# Nanobody design against a bacterial MoaD/ThiS family protein

Target, a bacterial MoaD/ThiS family protein: MAELKFFGYLADLVGTRKKEVNLEKPIPLREMLPSPFPETNIIILINEKVGGLDSLIQDEDSVVLMPILSGG

Starting nanobody, numbered sequentially along the chain: QLQLQESGPGLVKPSETLSLTCTVSGGSIGERYAIWGWIRQPPGKGLEWIGDILFGGYTIYNPSLENRVTISVDTSKNQFSLKLSSVTAADTAVYYCARLRIDLEDDGEDSVRGQGTLVTVSS

Predicted structure:
Amino acid sequence: MAELKFFGYLADLVGTRKKEVNLEKPIPLREMLPSPFPETNIIILINEKVGGLDSLIQDEDSVVLMPILSGG
Amino acid sequence: QLQLQESGPGLVKPSETLSLTCTVSGGSIGERYAIWGWIRQPPGKGLEWIGDILFGGYTIYNPSLENRVTISVDTSKNQFSLKLSSVTAADTAVYYCARLRIDLEDDGEDSVRGQGTLVTVSS
Repeated sequence: MAELKFFGYLADLVGTRKKEVNLEKPIPLREMLPSPFPETNIIILINEKVGGLDSLIQDEDSVVLMPILSGG
Repeated sequence: QLQLQESGPGLVKPSETLSLTCTVSGGSIGERYAIWGWIRQPPGKGLEWIGDILFGGYTIYNPSLENRVTISVDTSKNQFSLKLSSVTAADTAVYYCARLRIDLEDDGEDSVRGQGTLVTVSS
């Protein structure tokens, strides 16, 4: 299963801190998220490497979505 | 306890480069899932995000500043730095370094900010 974890305001936006999805084929991350989803001022990590909303997510991928470090 | 301390010149001349260093103690700058960043507060205004550097070395900058900003890490000194080129009076602000760390096991977040340092840009 692919695992998505949401931090900061992104958890509230999605309505959960964690989402698990079985993937038979790779799909773009954007297709796993509500629409509209923030396109700026966020950080996306896929298996600890920086990715984006158009990155292909494979089964067993670990995805972390968090906001940038804002001034609070 | 993790502590962050900003250091650098408090006065910079217009058109020159503002250069600050954040010294990290009580933790490692290479810590996984840590984000290291710079923010500033001009006198009488709100906080403005400058940019972040991630534990893997990836940088992301405020689009309004990105052509003048460089953030880098010196792991041997456990420090990260800010360079802001071509400064004007509008760059006068209190500058803070900060860390956000996430914990994947308990979904926790941990935020730490330095005390800040005033940098004045004056002709």

All structures and binding effects described here were computed, not measured.

## CDR3 and the loops facing target E48

The first step was D107F, in the binder's CDR3, where the aspartate had formed a salt bridge with target K5. Relative to the starting design, it greatly strengthened the predicted association. The phenylalanine lay against target K5, F7 and R17. An aromatic ring and the long carbon stems of two basic residues probably offered more through nonpolar contact than through one charge pair. D107F was carried forward.

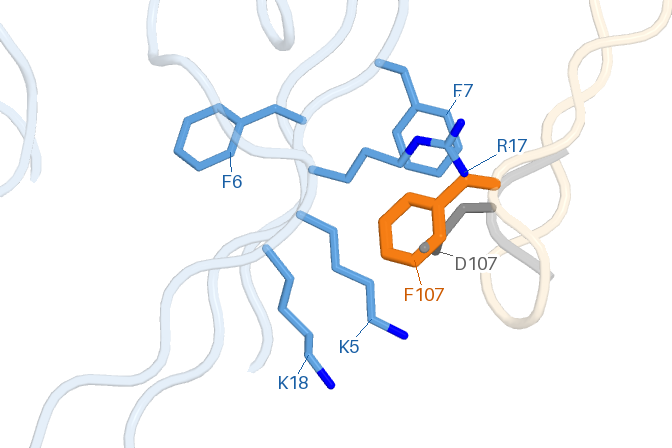
D107F with target K5, F7 and R17, showing the old side chain in gray, the new one in orange and target residues in blue. These views use one predicted model apiece and draw its polar contacts as dashes; some don't hold up in repeat predictions, and the text doesn't count them.

D110E lengthened a CDR3 residue that had no lasting contact with the target. The change was neutral for predicted binding and was not kept. The glutamate made no steady contact either, and it preserved the charge.

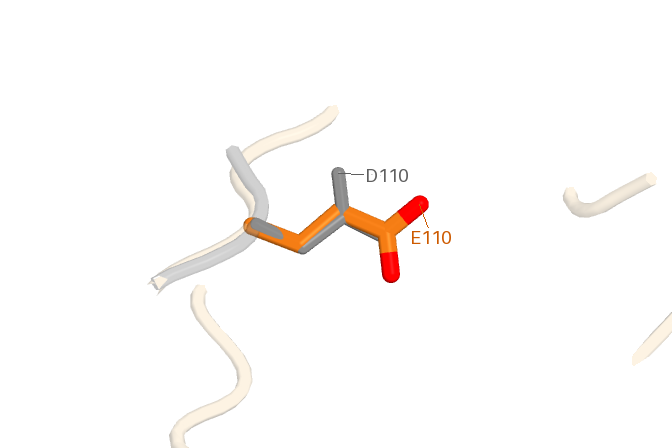
D110E, with no target residue near enough to draw.

R32S/F55Y/D103Y involved all three CDRs. Binder R32 had formed a salt bridge with target E48, F55 had rested on target L45, and D103 had grazed target F7. The prediction favored the best design so far by a wide margin. S32 and Y55 both hydrogen-bonded to target E48, and Y103 lay on target F7. Losing the salt bridge, the L45 contact and binder D52's hydrogen bond to target L69 may have outweighed these gains, though no substitution was tested alone.

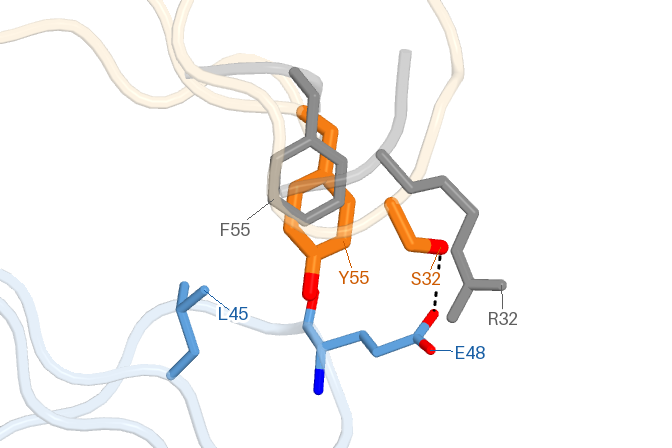
F55Y and R32S with target L45 and E48.

The next step was G56N/I102V/F107D. Binder G56 had no steady contact, I102 touched target F7 and M66, and F107 covered target K5, F7 and R17. This set hurt modelled binding. N56 hydrogen-bonded to the backbone of target E48, V102 kept the isoleucine's partners, and D107 returned to its salt bridge. Given the first step, removing the phenylalanine was the likeliest cause.

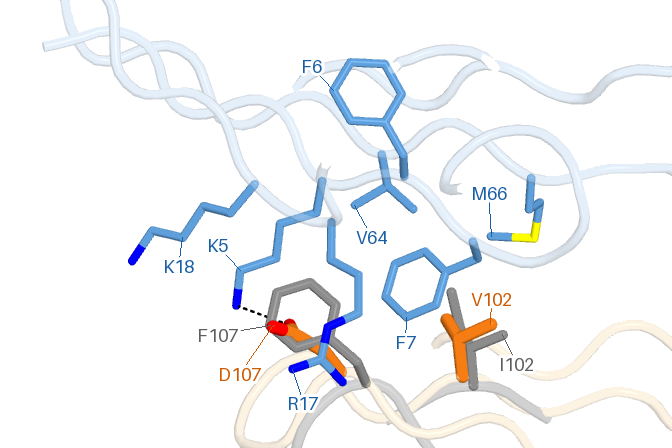
F107D and I102V with target K5, F7, R17 and M66.

## Around target L69 and F7

D52E/L104F/E109R changed three hydrogen-bonding residues. Binder D52 had bonded to the backbone of target L69, and E109 to that of target G8. Binder L104 had bonded through its backbone to target K5 while touching target F7 and V64. Compared with the best design so far, the set greatly weakened the computed association. The variant could not be placed reliably on the target, so there were no contacts to identify the cause.

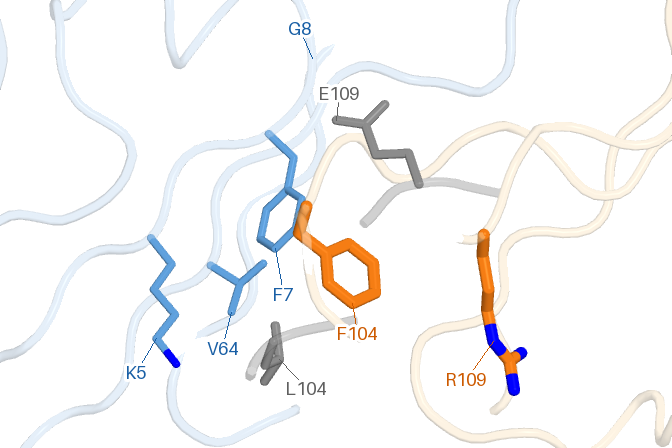
L104F and E109R laid onto the earlier design's pose, with target K5, F7, G8 and V64.

In G30R/I35L/T59P, only binder I35 had been in steady contact, with target I43, M66 and L69. The change badly hurt predicted binding. L35 reached I43 and M66 but not L69, and binder D52 lost its hold on L69 too. R30 and P59 stayed clear of the target. Proline restricts the backbone and might have distorted CDR2, but this step did not separate the three effects.

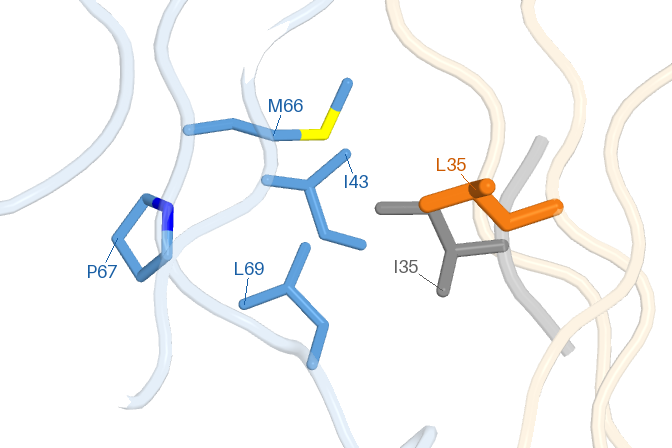
I35L with target I43, M66, P67 and L69.

I35Y/L54I/L100I altered position 35 again, along with binder L54, which touched target I43, and L100, which touched target L69. The modelled advantage went heavily to the best design so far. Y35 kept the old partners and added target I68 and a hydrogen bond to the backbone of target P67. Both isoleucines retained their contacts, while binder I39 lost target G71. The contacts did not explain so large a drop, though crowding or altered side-chain shape might have.

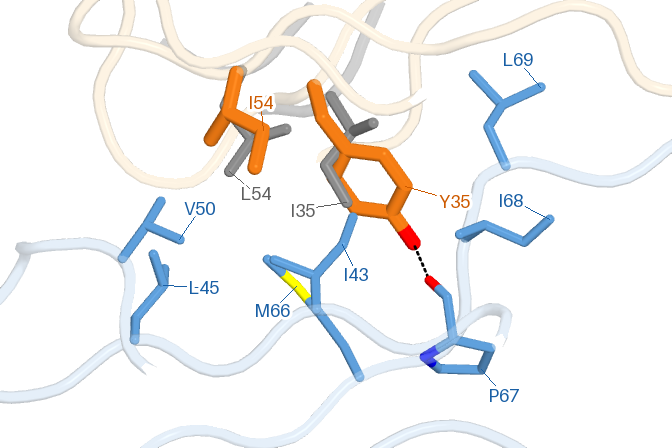
I35Y and L54I with target I43, M66, P67, I68 and L69.

L100I was then tried alone, at the leucine resting on target L69. It hurt computed binding, though less severely than the triple substitution. The isoleucine still touched L69, which suggested that shape mattered here: a branch next to the backbone may fit less well.

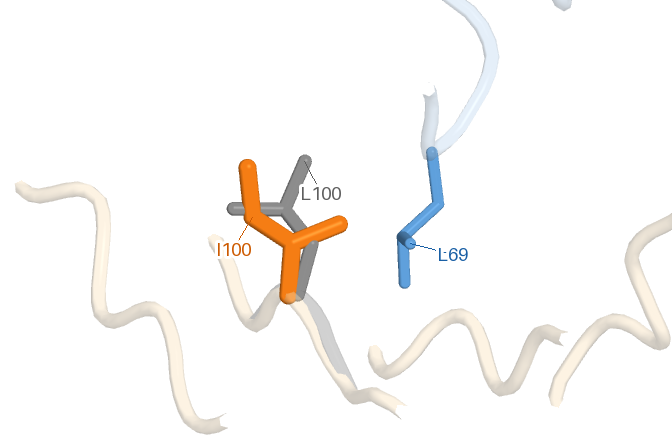
L100I with target L69.

L104F, also alone, enlarged the leucine that met target K5, F7 and V64. Against the best design so far, it sharply weakened the predicted association. No dependable arrangement of the complex emerged. The ring was possibly too bulky for the space by F7 and V64.

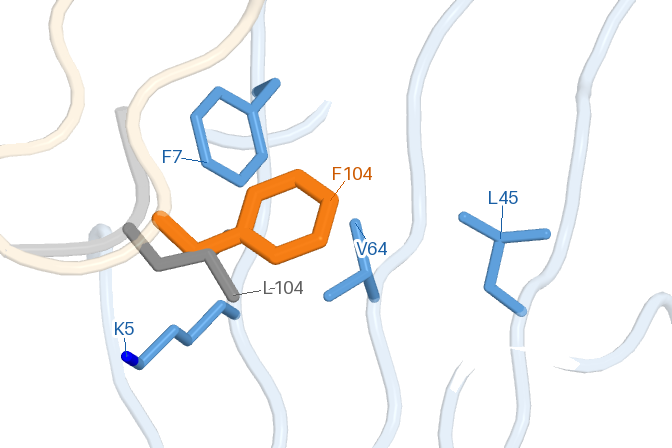
L104F with target K5, F7, L45 and V64.

D52E added one methylene to the aspartate that touched target L69 and bonded to its backbone. The change was very damaging to modelled binding. The nanobody's placement again became uncertain, perhaps because that hydrogen bond depended on the aspartate's shorter reach. Either this substitution or L104F could thus have accounted for the result of D52E/L104F/E109R.

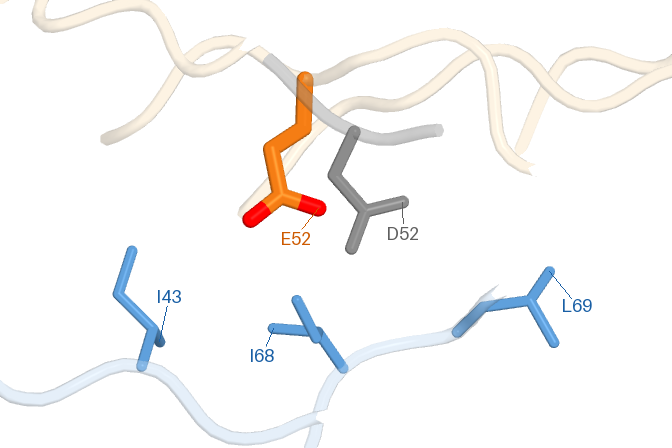
D52E with target I43, I68 and L69.

W36V/D52W/F107W replaced the same aspartate, along with binder W36, which just reached target L69, and F107, which lay on target K5, F7 and R17. The best design so far held a large advantage in predicted binding. The variant had no well-defined position on the target. Since even glutamate had been poorly tolerated at 52, tryptophan there was a plausible cause, although removing W36 could also have disturbed the fold.

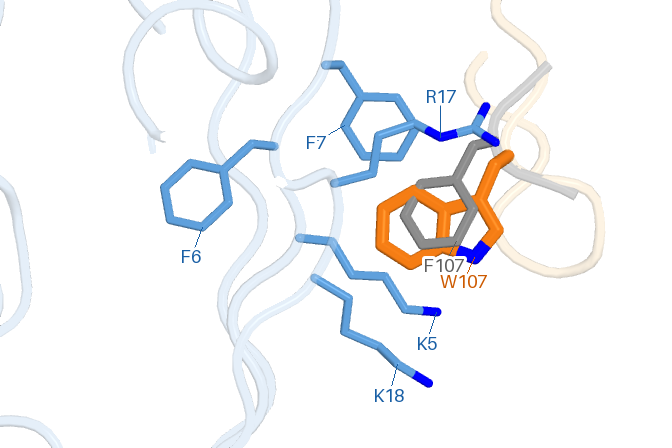
F107W with target K5, F7, R17 and K18.

Next came E109Y, at the glutamate that touched target F7 and bonded to the backbone of target G8. It reduced expected binding. The tyrosine contacted target F7, G8 and P67, but the hydrogen bond disappeared and binder I35 lost target L69. The broader contact apparently did not repay those losses.

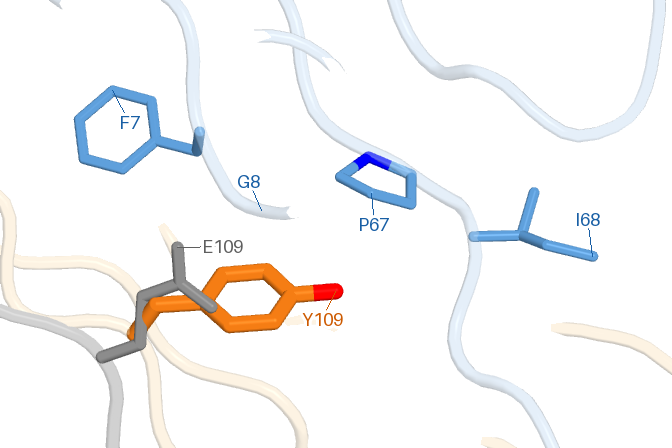
E109Y with target F7, G8, P67 and I68.

## The target surface from V50 and E48 to K5

Y58W enlarged the CDR2 aromatic that rested on target V50. Relative to the best design so far, it left the predicted association about the same and was not adopted. The tryptophan also rested on V50 and found no new partner.

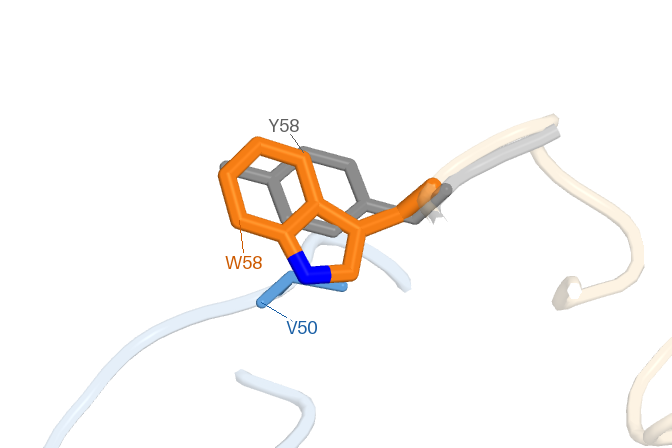
Y58W with target V50.

Y33R/I102Y/F107Y changed binder Y33, which touched target L45 and E48, and two CDR3 residues that shared target F7. The change hurt computed binding. R33 formed a salt bridge with E48 but left L45. Y102 added a hydrogen bond to the backbone of target P67, and Y107 kept the phenylalanine's partners. Binder E109, meanwhile, lost both target F7 and G8. That echoed E109Y and may have contributed, but no single substitution could be blamed.

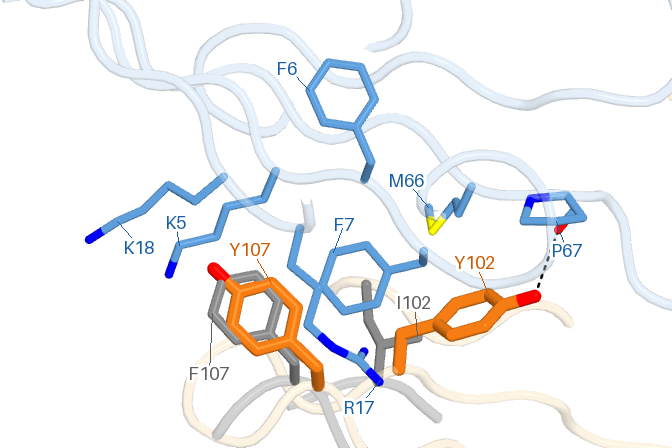
F107Y and I102Y with target K5, F7, R17, M66 and P67.

L104Q put a polar side chain where leucine had touched target F7 and V64. The binding prediction strongly favored the best design so far. The complex could not be modelled with confidence. Together with L104F, this suggested that the site needed both leucine's nonpolar character and its size.

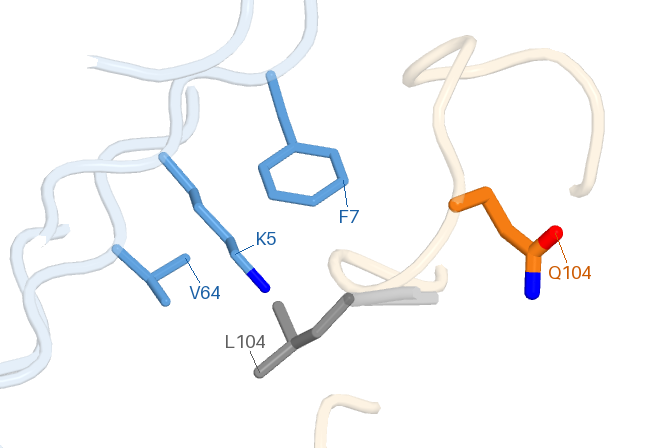
L104Q laid onto the earlier design's pose, with target K5, F7 and V64.

## CDR1 and CDR3 over the target's strands

The following step was Y33W/I35E/D106N. Binder Y33 had touched target L45 and E48, I35 had sat among target I43, M66 and L69, and D106 had no steady partner. The set severely hurt predicted binding. No reliable placement was found. The likeliest reason was the cost of burying a charge among the nonpolar residues around position 35.

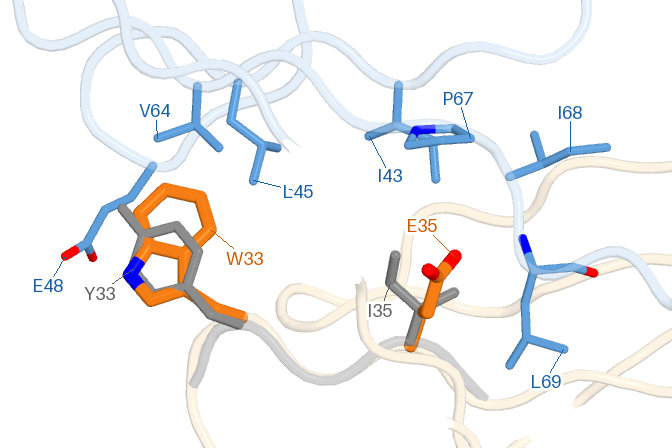
Y33W and I35E laid onto the earlier design's pose, with target I43, L45, E48 and L69.

Y33W alone enlarged the ring lying on target L45 and E48. Compared with the best design so far, it did not appreciably alter the modelled association, and it was dropped. The tryptophan kept both partners and added target V64. Its being tolerated pointed further toward I35E as the cause in the previous step.

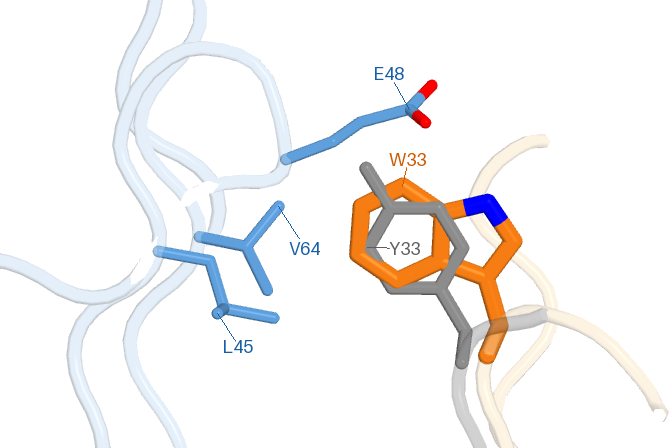
Y33W with target L45, E48 and V64.

I35L/R99Y/I102V changed the isoleucine facing target I43, M66 and L69, an arginine at the fringe of target L69, and the isoleucine on target F7 and M66. The change helped predicted binding, and all three substitutions were carried forward. L35 kept the old partners and added target I68, Y99 remained marginal, and V102 held the same contacts. Binder Y33 also reached target V64. A better fit on the nonpolar patch was a possible reason. However, I35L and I102V had each appeared in a losing set and R99Y was never tried alone, so the credit belonged to the combination.

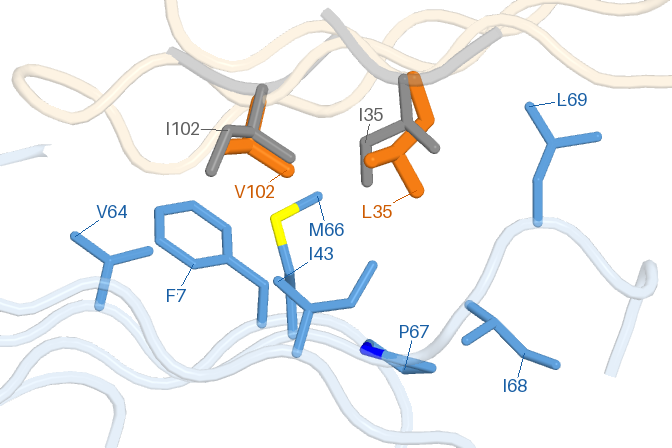
I35L and I102V with target F7, I43, M66, I68 and L69.

G108T, made on this new design, replaced a glycine that only brushed target F7. In computed binding it tied with the best design so far, and it was not kept. The threonine likewise made little contact with F7.

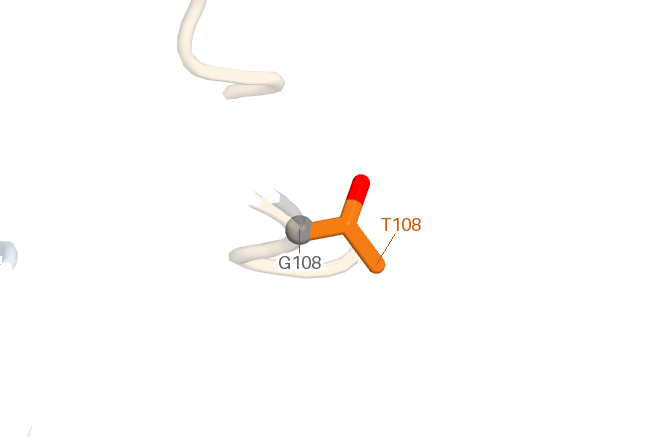
G108T, with no target residue near enough to draw.

## The whole interface

The best design overall carried I35L/R99Y/I102V/D107F. It was predicted to bind far better than the starting nanobody, and its interface was modelled with moderate confidence.

Final sequence: QLQLQESGPGLVKPSETLSLTCTVSGGSIGERYALWGWIRQPPGKGLEWIGDILFGGYTIYNPSLENRVTISVDTSKNQFSLKLSSVTAADTAVYYCAYLRVDLEDFGEDSVRGQGTLVTVSS

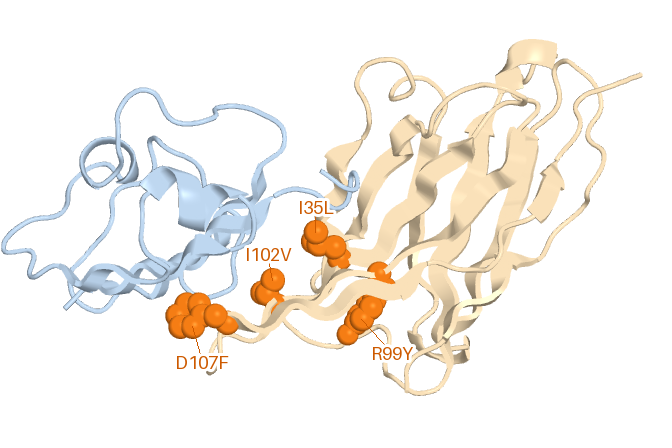
The final complex, with the target in pale blue, the binder in pale orange and side chains that differ from the start as orange spheres.

The predictions favored a binder that covered two largely nonpolar areas of the target. Around target F7, they preferred phenylalanine to aspartate at binder 107, lying along target K5 and R17, with leucine at 104 and a compact valine or isoleucine at 102. Around target I43, M66, I68 and L69, they favored leucine or isoleucine at binder 35, depending on the accompanying substitutions, and leucine at 100.

The favored designs also kept hydrogen bonds from binder D52 and E109 to the target backbone at L69 and G8. They retained binder R32's salt bridge with target E48 as well, though its contribution was never isolated. Binder positions 33 and 58 accepted either tyrosine or tryptophan.

The predictions argued against lengthening binder D52, putting a bulky aromatic or polar residue at 104, using isoleucine at 100, or trading E109's hydrogen bond for a ring. Less directly, they also disfavored a charge or a large ring at 35. Extra contacts alone were a poor guide to predicted binding, especially when they came at the expense of a hydrogen bond to the target's backbone.